Substitutions in a minibinder against a MarR-type helix-turn-helix protein

The starting design is a helical minibinder of 63 residues, modelled against an HTH MarR-type domain-containing protein. All structures and binding effects here are computed predictions, not experimental findings.

Target sequence: MLFRDATMSKNPDPCESLLLDNQLCFALHSTSLLMTKVYKPLLQAIGLTYPQYLAMMVLWEEDELTVSEISSRLLTDPGSMTPLLKRLEAEGLLSRTRSREDERVVVVKLTDAGRALQEKAKDVPQCILGASGMALEQLRKLQGDLIALRANLQTSI

Starting binder sequence: SDAEELYNLLREEGISEEDILDLLGKKRVPEALAYYRFMRREGFTANDVVDMIWLKGSEFAKQ

Modelled complex:
Amino acid sequence: MLFRDATMSKNPDPCESLLLDNQLCFALHSTSLLMTKVYKPLLQAIGLTYPQYLAMMVLWEEDELTVSEISSRLLTDPGSMTPLLKRLEAEGLLSRTRSREDERVVVVKLTDAGRALQEKAKDVPQCILGASGMALEQLRKLQGDLIALRANLQTSI
Amino acid sequence: SDAEELYNLLREEGISEEDILDLLGKKRVPEALAYYRFMRREGFTANDVVDMIWLKGSEFAKQ
């Protein structure tokens, strides 16, 4: 039993709603931390950090994107993405080139090494599925519920 | 200072001075240092944590 449902009509303990919310917040926080820990050795074996892996997945789906387009897909801003992409460029996995049409636009393209790395990464999703101990259908439902929660929270801020 | 401490911690781990100064100039240093120490205790490398600080975007951004 992770929490006890409280009603707004009760008056003995004004903090019950906060306790319930804290339990959910902790579950989300601790699960996110543990997922990252499960990813760590898998990604270390292929030479990527988790943020690098996310950026590479975007480019493996569609190459030659701008920094802004990559940032949008990862729900962050170009200022946050640029240092990450510079580090990937320094590792030889991608190149960053200013657009001929607009020098303020930076286009990101995979190198041969960056494209080849996808093959080494292909088993990461399967290993995560195995580590979860859940059926694929259960994980997809959980993901859908989390996406819906995220959307609702965004409208509330 | 927290900035000197974070700088020294990252230099010890081989993070380039250019990357460190970029991070110190754009991120709220006390929060980034606290996060760095926590994640290091959890077993993440300095490169992991630097990349995670950048991915988190506005969470650590200066104004």

The binder's helix 4 lies across the middle of the site. Its Asp51 hydrogen-bonds to target Thr49 and Gln52 and forms a salt bridge with target Arg87, while its Met52, Trp54 and Leu55 pack around target Pro51 and Pro83. On one flank, binder Phe38, Glu42 and Phe44 meet the helical stretch from target Leu33 to Lys40. On the other, binder Glu18 and Asp19 pair with target Lys86 and Arg87. Each round modifies the reference, meaning the best design so far.

Round 1. Against the target, Glu18 to Arg with Thr45 to Asp makes for a much better predicted binder. Loop residue 45, previously without a steady contact, now forms a salt bridge with target Lys40. In helix 2, Arg18 gives up the salt bridge to target Lys86 and packs against it despite their like charges, while binder Asp22 takes over the pairing. Better use of both target lysines may explain the gain, though the substitutions cannot be credited separately. Both enter the reference.

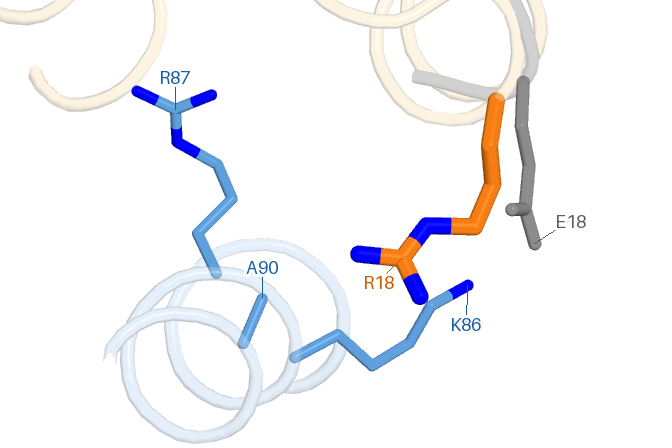
Glu18 to Arg near target Lys86, Arg87 and Ala90, with the old side chain gray, the new one orange and target residues blue. Here and below, any dashes link polar atoms that lie close in one sampled model; the text goes by what most predictions agree on, which may be fewer bonds.

Round 2. If Arg18 to Glu and Gly57 to Ala are introduced, the predicted verdict for binding is a large impairment. Glu18 finds no steady partner, and the salt bridges from binder Asp22 and Asp45 disappear, which may account for the decline. Loop residue 57 only grazes target Thr76, Asp77 and Ser80 in either form. Neither change is kept.

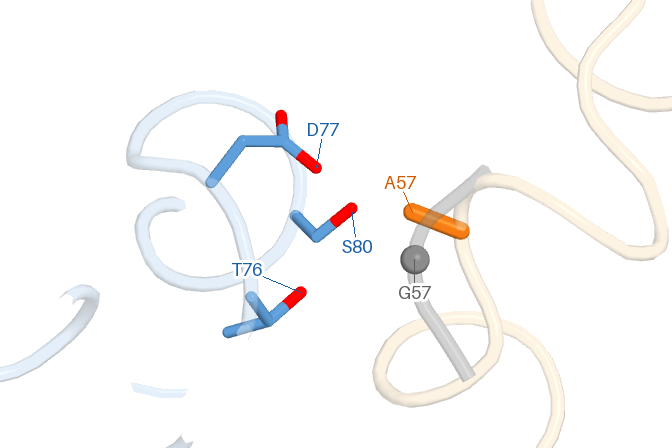
Gly57 to Ala beside target Thr76, Asp77 and Ser80.

Round 3. Once Phe38 to Met and Asp51 to Arg are made, the predicted interaction is severely undermined, and the binder has no reliable placement. Phe38 in helix 3 had packed on target Leu33. Arginine at 51 would put a long positive side chain where a short acid paired with target Arg87, a plausible source of trouble. The reference stands.

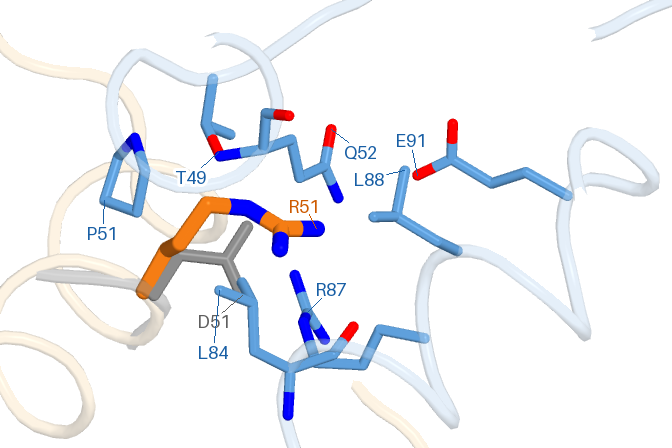
Asp51 to Arg, overlaid on the earlier pose, near target Thr49, Gln52 and Arg87.

Round 4. Arg18 to Glu with Met39 to Leu makes for a much worse predicted binder. Glu18 does form a salt bridge with target Lys86 here, but loses arginine's packing. In helix 3, Leu39 hardly reaches target Leu33, which methionine packed against. The new charge pair apparently cannot offset the lost packing, and both changes are dropped.

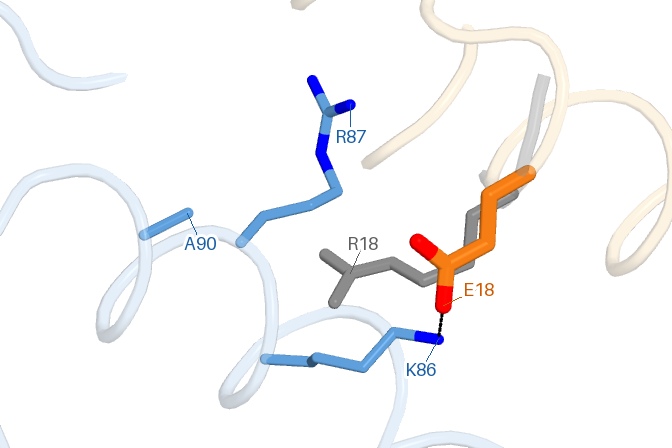
Arg18 to Glu near target Lys86, Arg87 and Ala90.

Round 5. If Arg41 to Lys is introduced, the predicted verdict is essentially no change. This helix 3 position keeps its positive charge and has no steady target contact with either side chain. The reference retains arginine.

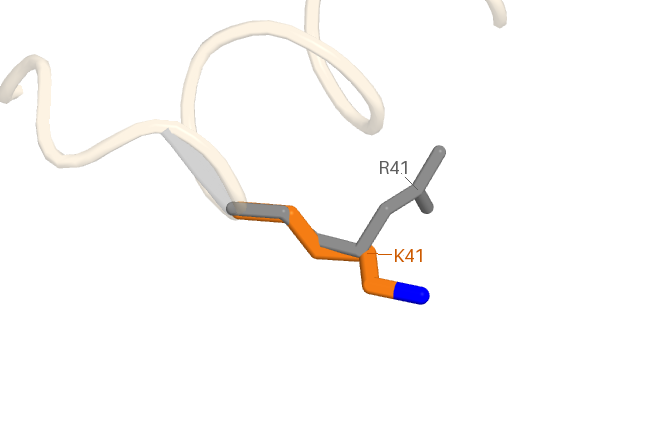
Arg41 to Lys, with no target residue close enough to be drawn.

Round 6. Once Asp19 to Glu and Trp54 to Tyr are made, the modelled interaction is greatly weakened. Glu19 keeps the salt bridge to target Arg87 but no longer packs on it. Tyr54 still meets target Ser80 and Pro83, although with a smaller ring. Binder Lys26 gains a hydrogen bond to the backbone of target Gly79, while binder Asp22 loses its salt bridge. These conservative swaps may loosen the fit, and neither is kept.

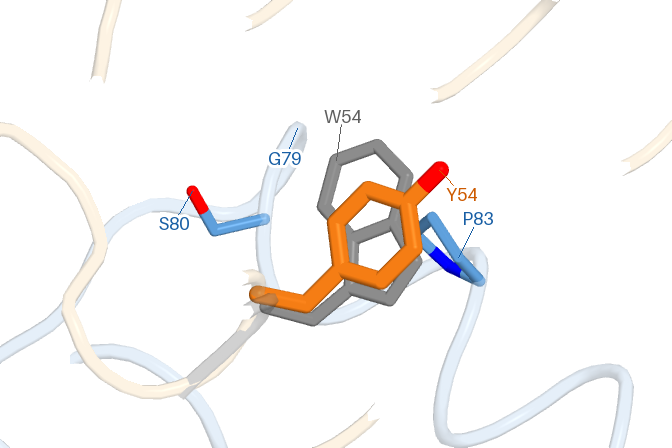
Trp54 to Tyr beside target Gly79, Ser80 and Pro83.

Round 7. Against the target, Ser16 to Asp, Glu42 to Gln and Glu59 to Lys make for a worse predicted binder. Loop positions 16 and 59 have no steady target contact before or after. Gln42 still packs on target Lys37, but a neutral hydrogen bond replaces the salt bridge. That may contribute, as may the loss of binder Asp22's pairing with target Lys86. The reference is unchanged.

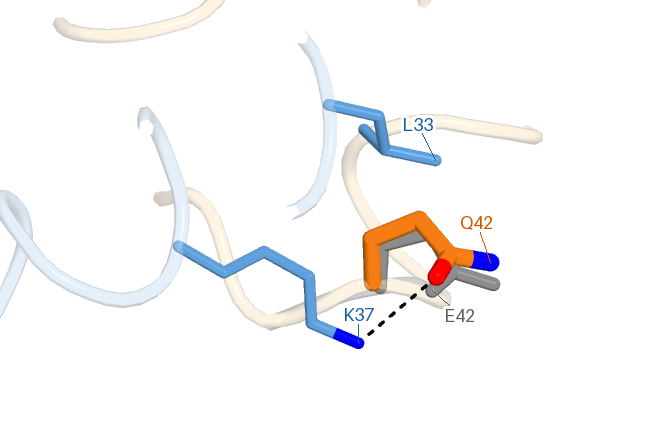
Glu42 to Gln near target Leu33 and Lys37.

Round 8. If Lys27 to Val, Arg41 to Lys and Glu59 to Gln are introduced, the predicted verdict is improvement. Loop residue 27 loses a glancing contact with target Ser80, and none of the new side chains steadily touches the target. Elsewhere, binder Arg18 and Lys26 gain hydrogen bonds to the backbones of target Lys86 and Gly79 respectively, and binder Trp54 reaches target Leu84. The benefit therefore looks indirect. All three substitutions are carried forward.

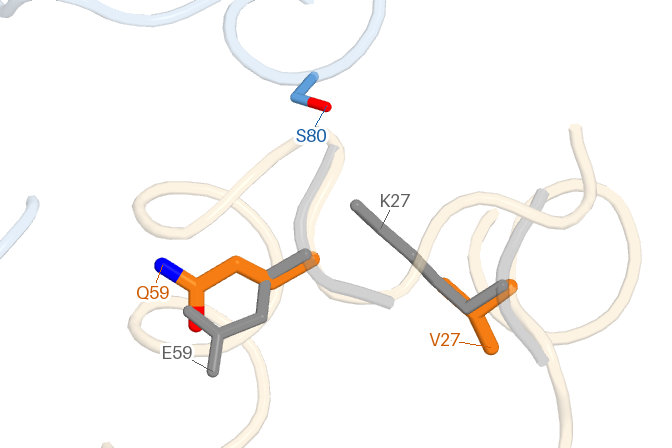
Lys27 to Val and Glu59 to Gln, with target Ser80.

Round 9. Once Ile15 to Val, Asp51 to Met and Leu55 to Lys are made, the predicted interaction is badly undermined, leaving the binding pose uncertain. Loop residue Ile15 only brushed target Arg87. Methionine cannot reproduce Asp51's polar network, and lysine brings charge to where Leu55 packed on target Pro51 and Leu54. Either could be responsible, and the variant is set aside.

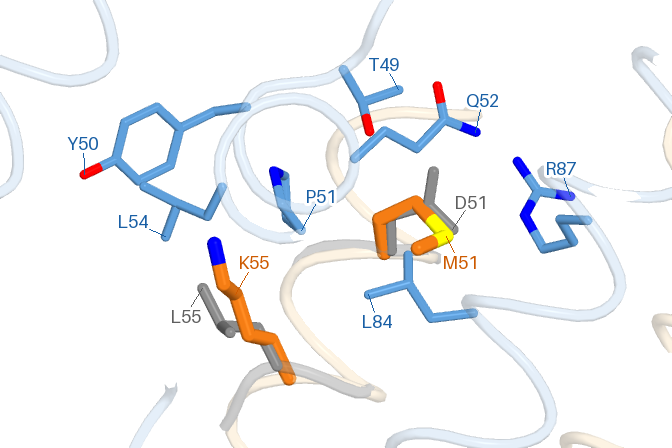
Asp51 to Met and Leu55 to Lys, overlaid on the earlier pose, near target Pro51, Gln52, Leu54 and Arg87.

Round 10. Phe44 to Leu, Asp48 to Asn and Leu55 to Gln make for a much worse predicted binder, with no dependable pose. The changes remove the loop's aromatic ring from target Thr36 and Lys37, neutralize helix 4's partner for target Lys40, and make a hydrophobic contact polar. Their effects cannot be separated, and none is kept.

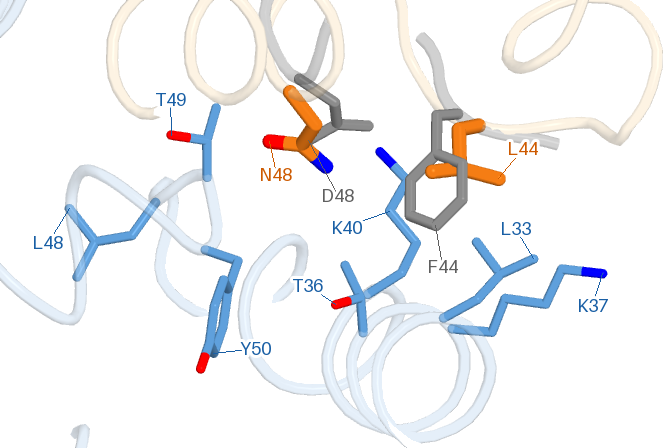
Phe44 to Leu and Asp48 to Asn, overlaid on the earlier pose, near target Thr36, Lys37 and Lys40.

Round 11. If Phe44 to Tyr is introduced, the predicted verdict is a large impairment. Tyrosine keeps the packing on target Thr36 and Lys37 and adds hydrogen bonds to Thr36 and the backbone of target Leu33. However, binder Met39 and Asp48 stop packing on target Leu33 and Lys40 respectively. Accommodating the hydroxyl may disturb a close fit by more than its hydrogen bonds repay. Phe44 stays.

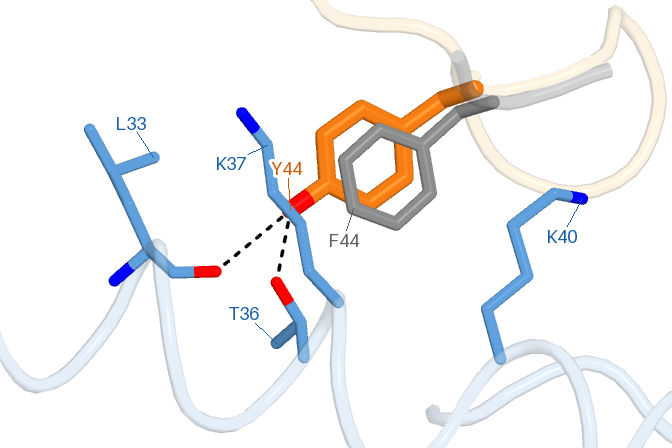
Phe44 to Tyr among target Leu33, Thr36, Lys37 and Lys40.

Round 12. Once Asp22 to Ile and Asp51 to Phe are made, the modelled interaction is severely weakened, and no convincing pose emerges. Hydrophobic groups replace the acids that paired with target Lys86 and Arg87, and the ring at 51 probably also crowds a polar site. Both aspartates are retained.

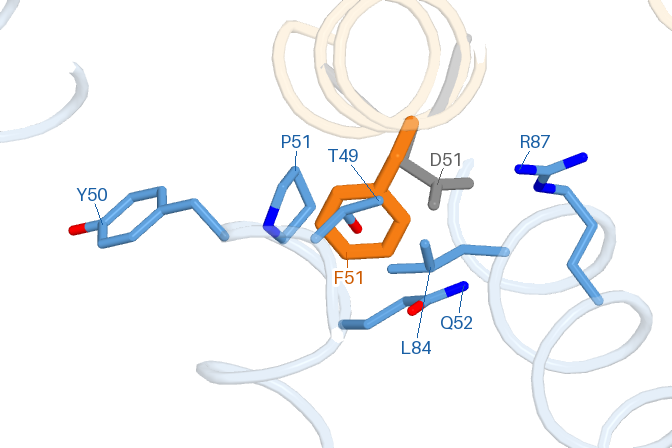
Asp51 to Phe, overlaid on the earlier pose, near target Thr49, Pro51, Gln52 and Arg87.

Round 13. Against the target, Asp48 to Glu with Lys56 to Arg makes for a much worse predicted binder. The longer Glu48 keeps the salt bridge to target Lys40, but its packing shifts to target Thr49. At the end of helix 4, residue 56 loses a faint contact with target Thr76. Binder Arg18 also loses its packing and hydrogen bond at target Lys86, suggesting that the disturbance spreads across the interface. The reference stands.

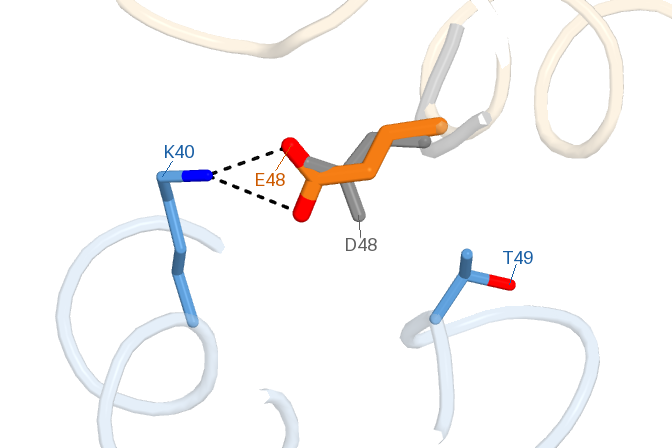
Asp48 to Glu near target Lys40 and Thr49.

Round 14. If Arg18 to Gln, Phe44 to Val and Asp51 to Val are introduced, the predicted verdict is a large impairment, with the binder's position unresolved. Glutamine is shorter than the arginine that lay along target Lys86. Valine offers less surface to target Thr36 and Lys37 at position 44, and no charge for target Arg87 at 51. No single cause can be assigned, and all are discarded.

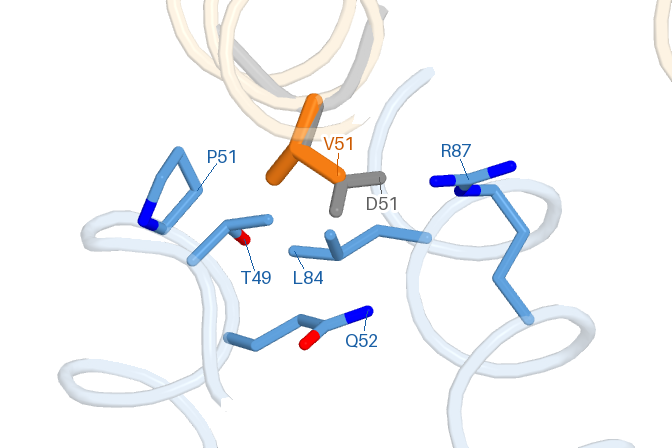
Asp51 to Val, overlaid on the earlier pose, near target Thr49, Gln52 and Arg87.

Round 15. Once Phe44 to Asp and Leu55 to Met are made, the predicted interaction is greatly undermined, and the pose cannot be trusted. Although target lysines are nearby, aspartate probably cannot replace the ring's packing. Methionine stays hydrophobic but changes the shape presented to target Pro51 and Leu54. Neither is adopted.

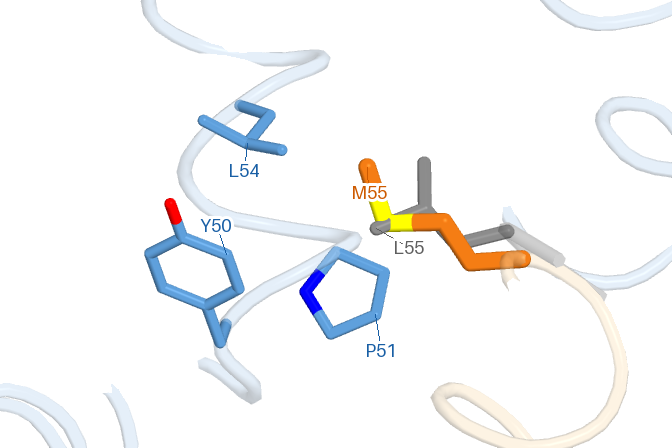
Leu55 to Met near target Tyr50, Pro51 and Leu54.

Round 16. Against the target, Phe38 to His makes for a better predicted binder. Phe38 only skims target Leu33 in the reference, and histidine has no steady target contact. Binder Met39 and Met52 also lose packing on target Leu33 and Thr36 respectively, so the contacts do not explain the gain. His38 is carried forward.

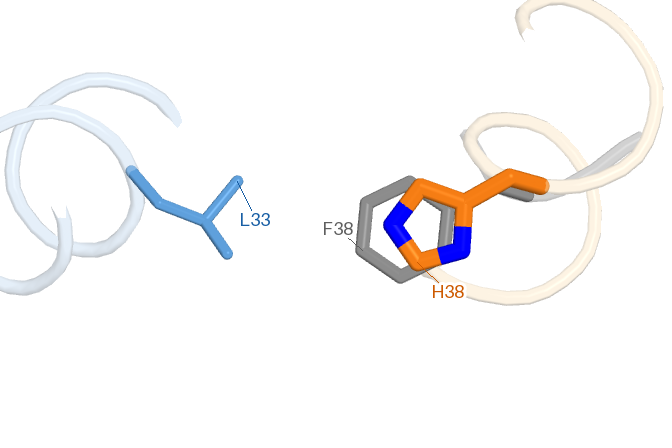
Phe38 to His near target Leu33.

The round 16 design is the best overall, with a confidently modelled interface and much better predicted binding than the start. It carries Arg18, Val27, His38, Lys41, Asp45 and Gln59.

Final binder sequence: SDAEELYNLLREEGISERDILDLLGKVRVPEALAYYRHMRKEGFDANDVVDMIWLKGSQFAKQ

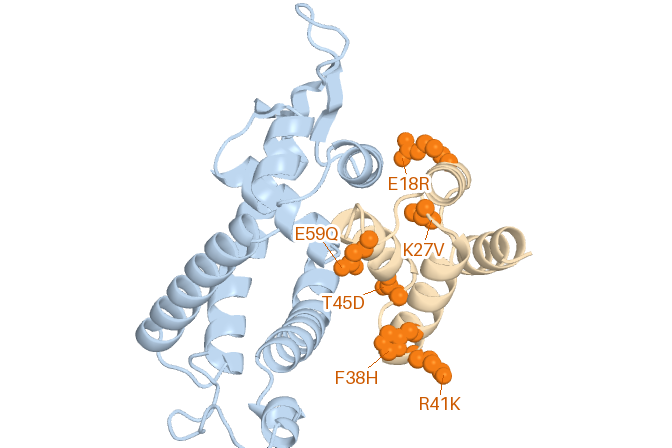
The final complex, with the target pale blue, the binder pale orange and side chains that differ from the start as orange spheres.

For this target, the predictions favor a short acid at binder position 51, facing target Thr49, Gln52 and Arg87. Around it they favor hydrophobic packing, with Trp54 on target Pro83 and Leu84, and Met52 and Leu55 on target Pro51. Position 44 suits a plain phenyl ring against target Leu33, Thr36, Lys37 and Lys40. The target's basic flanks are met by binder acids: Asp19 for Arg87, Asp22 for Lys86, Glu42 for Lys37, and Asp45 and Asp48 for Lys40. Position 18 is an exception, where the favored designs have arginine packing along target Lys86 and bonding to its backbone.

The predictions argue against tyrosine at 44, and against replacing Asp51 or Leu55, lengthening Asp19 or Asp48, or neutralizing the flanking acids. Of these cautions, only the first rests on an isolated substitution. Positions with little direct contact, such as 27, 38, 41 and 59, appear to offer more room for change.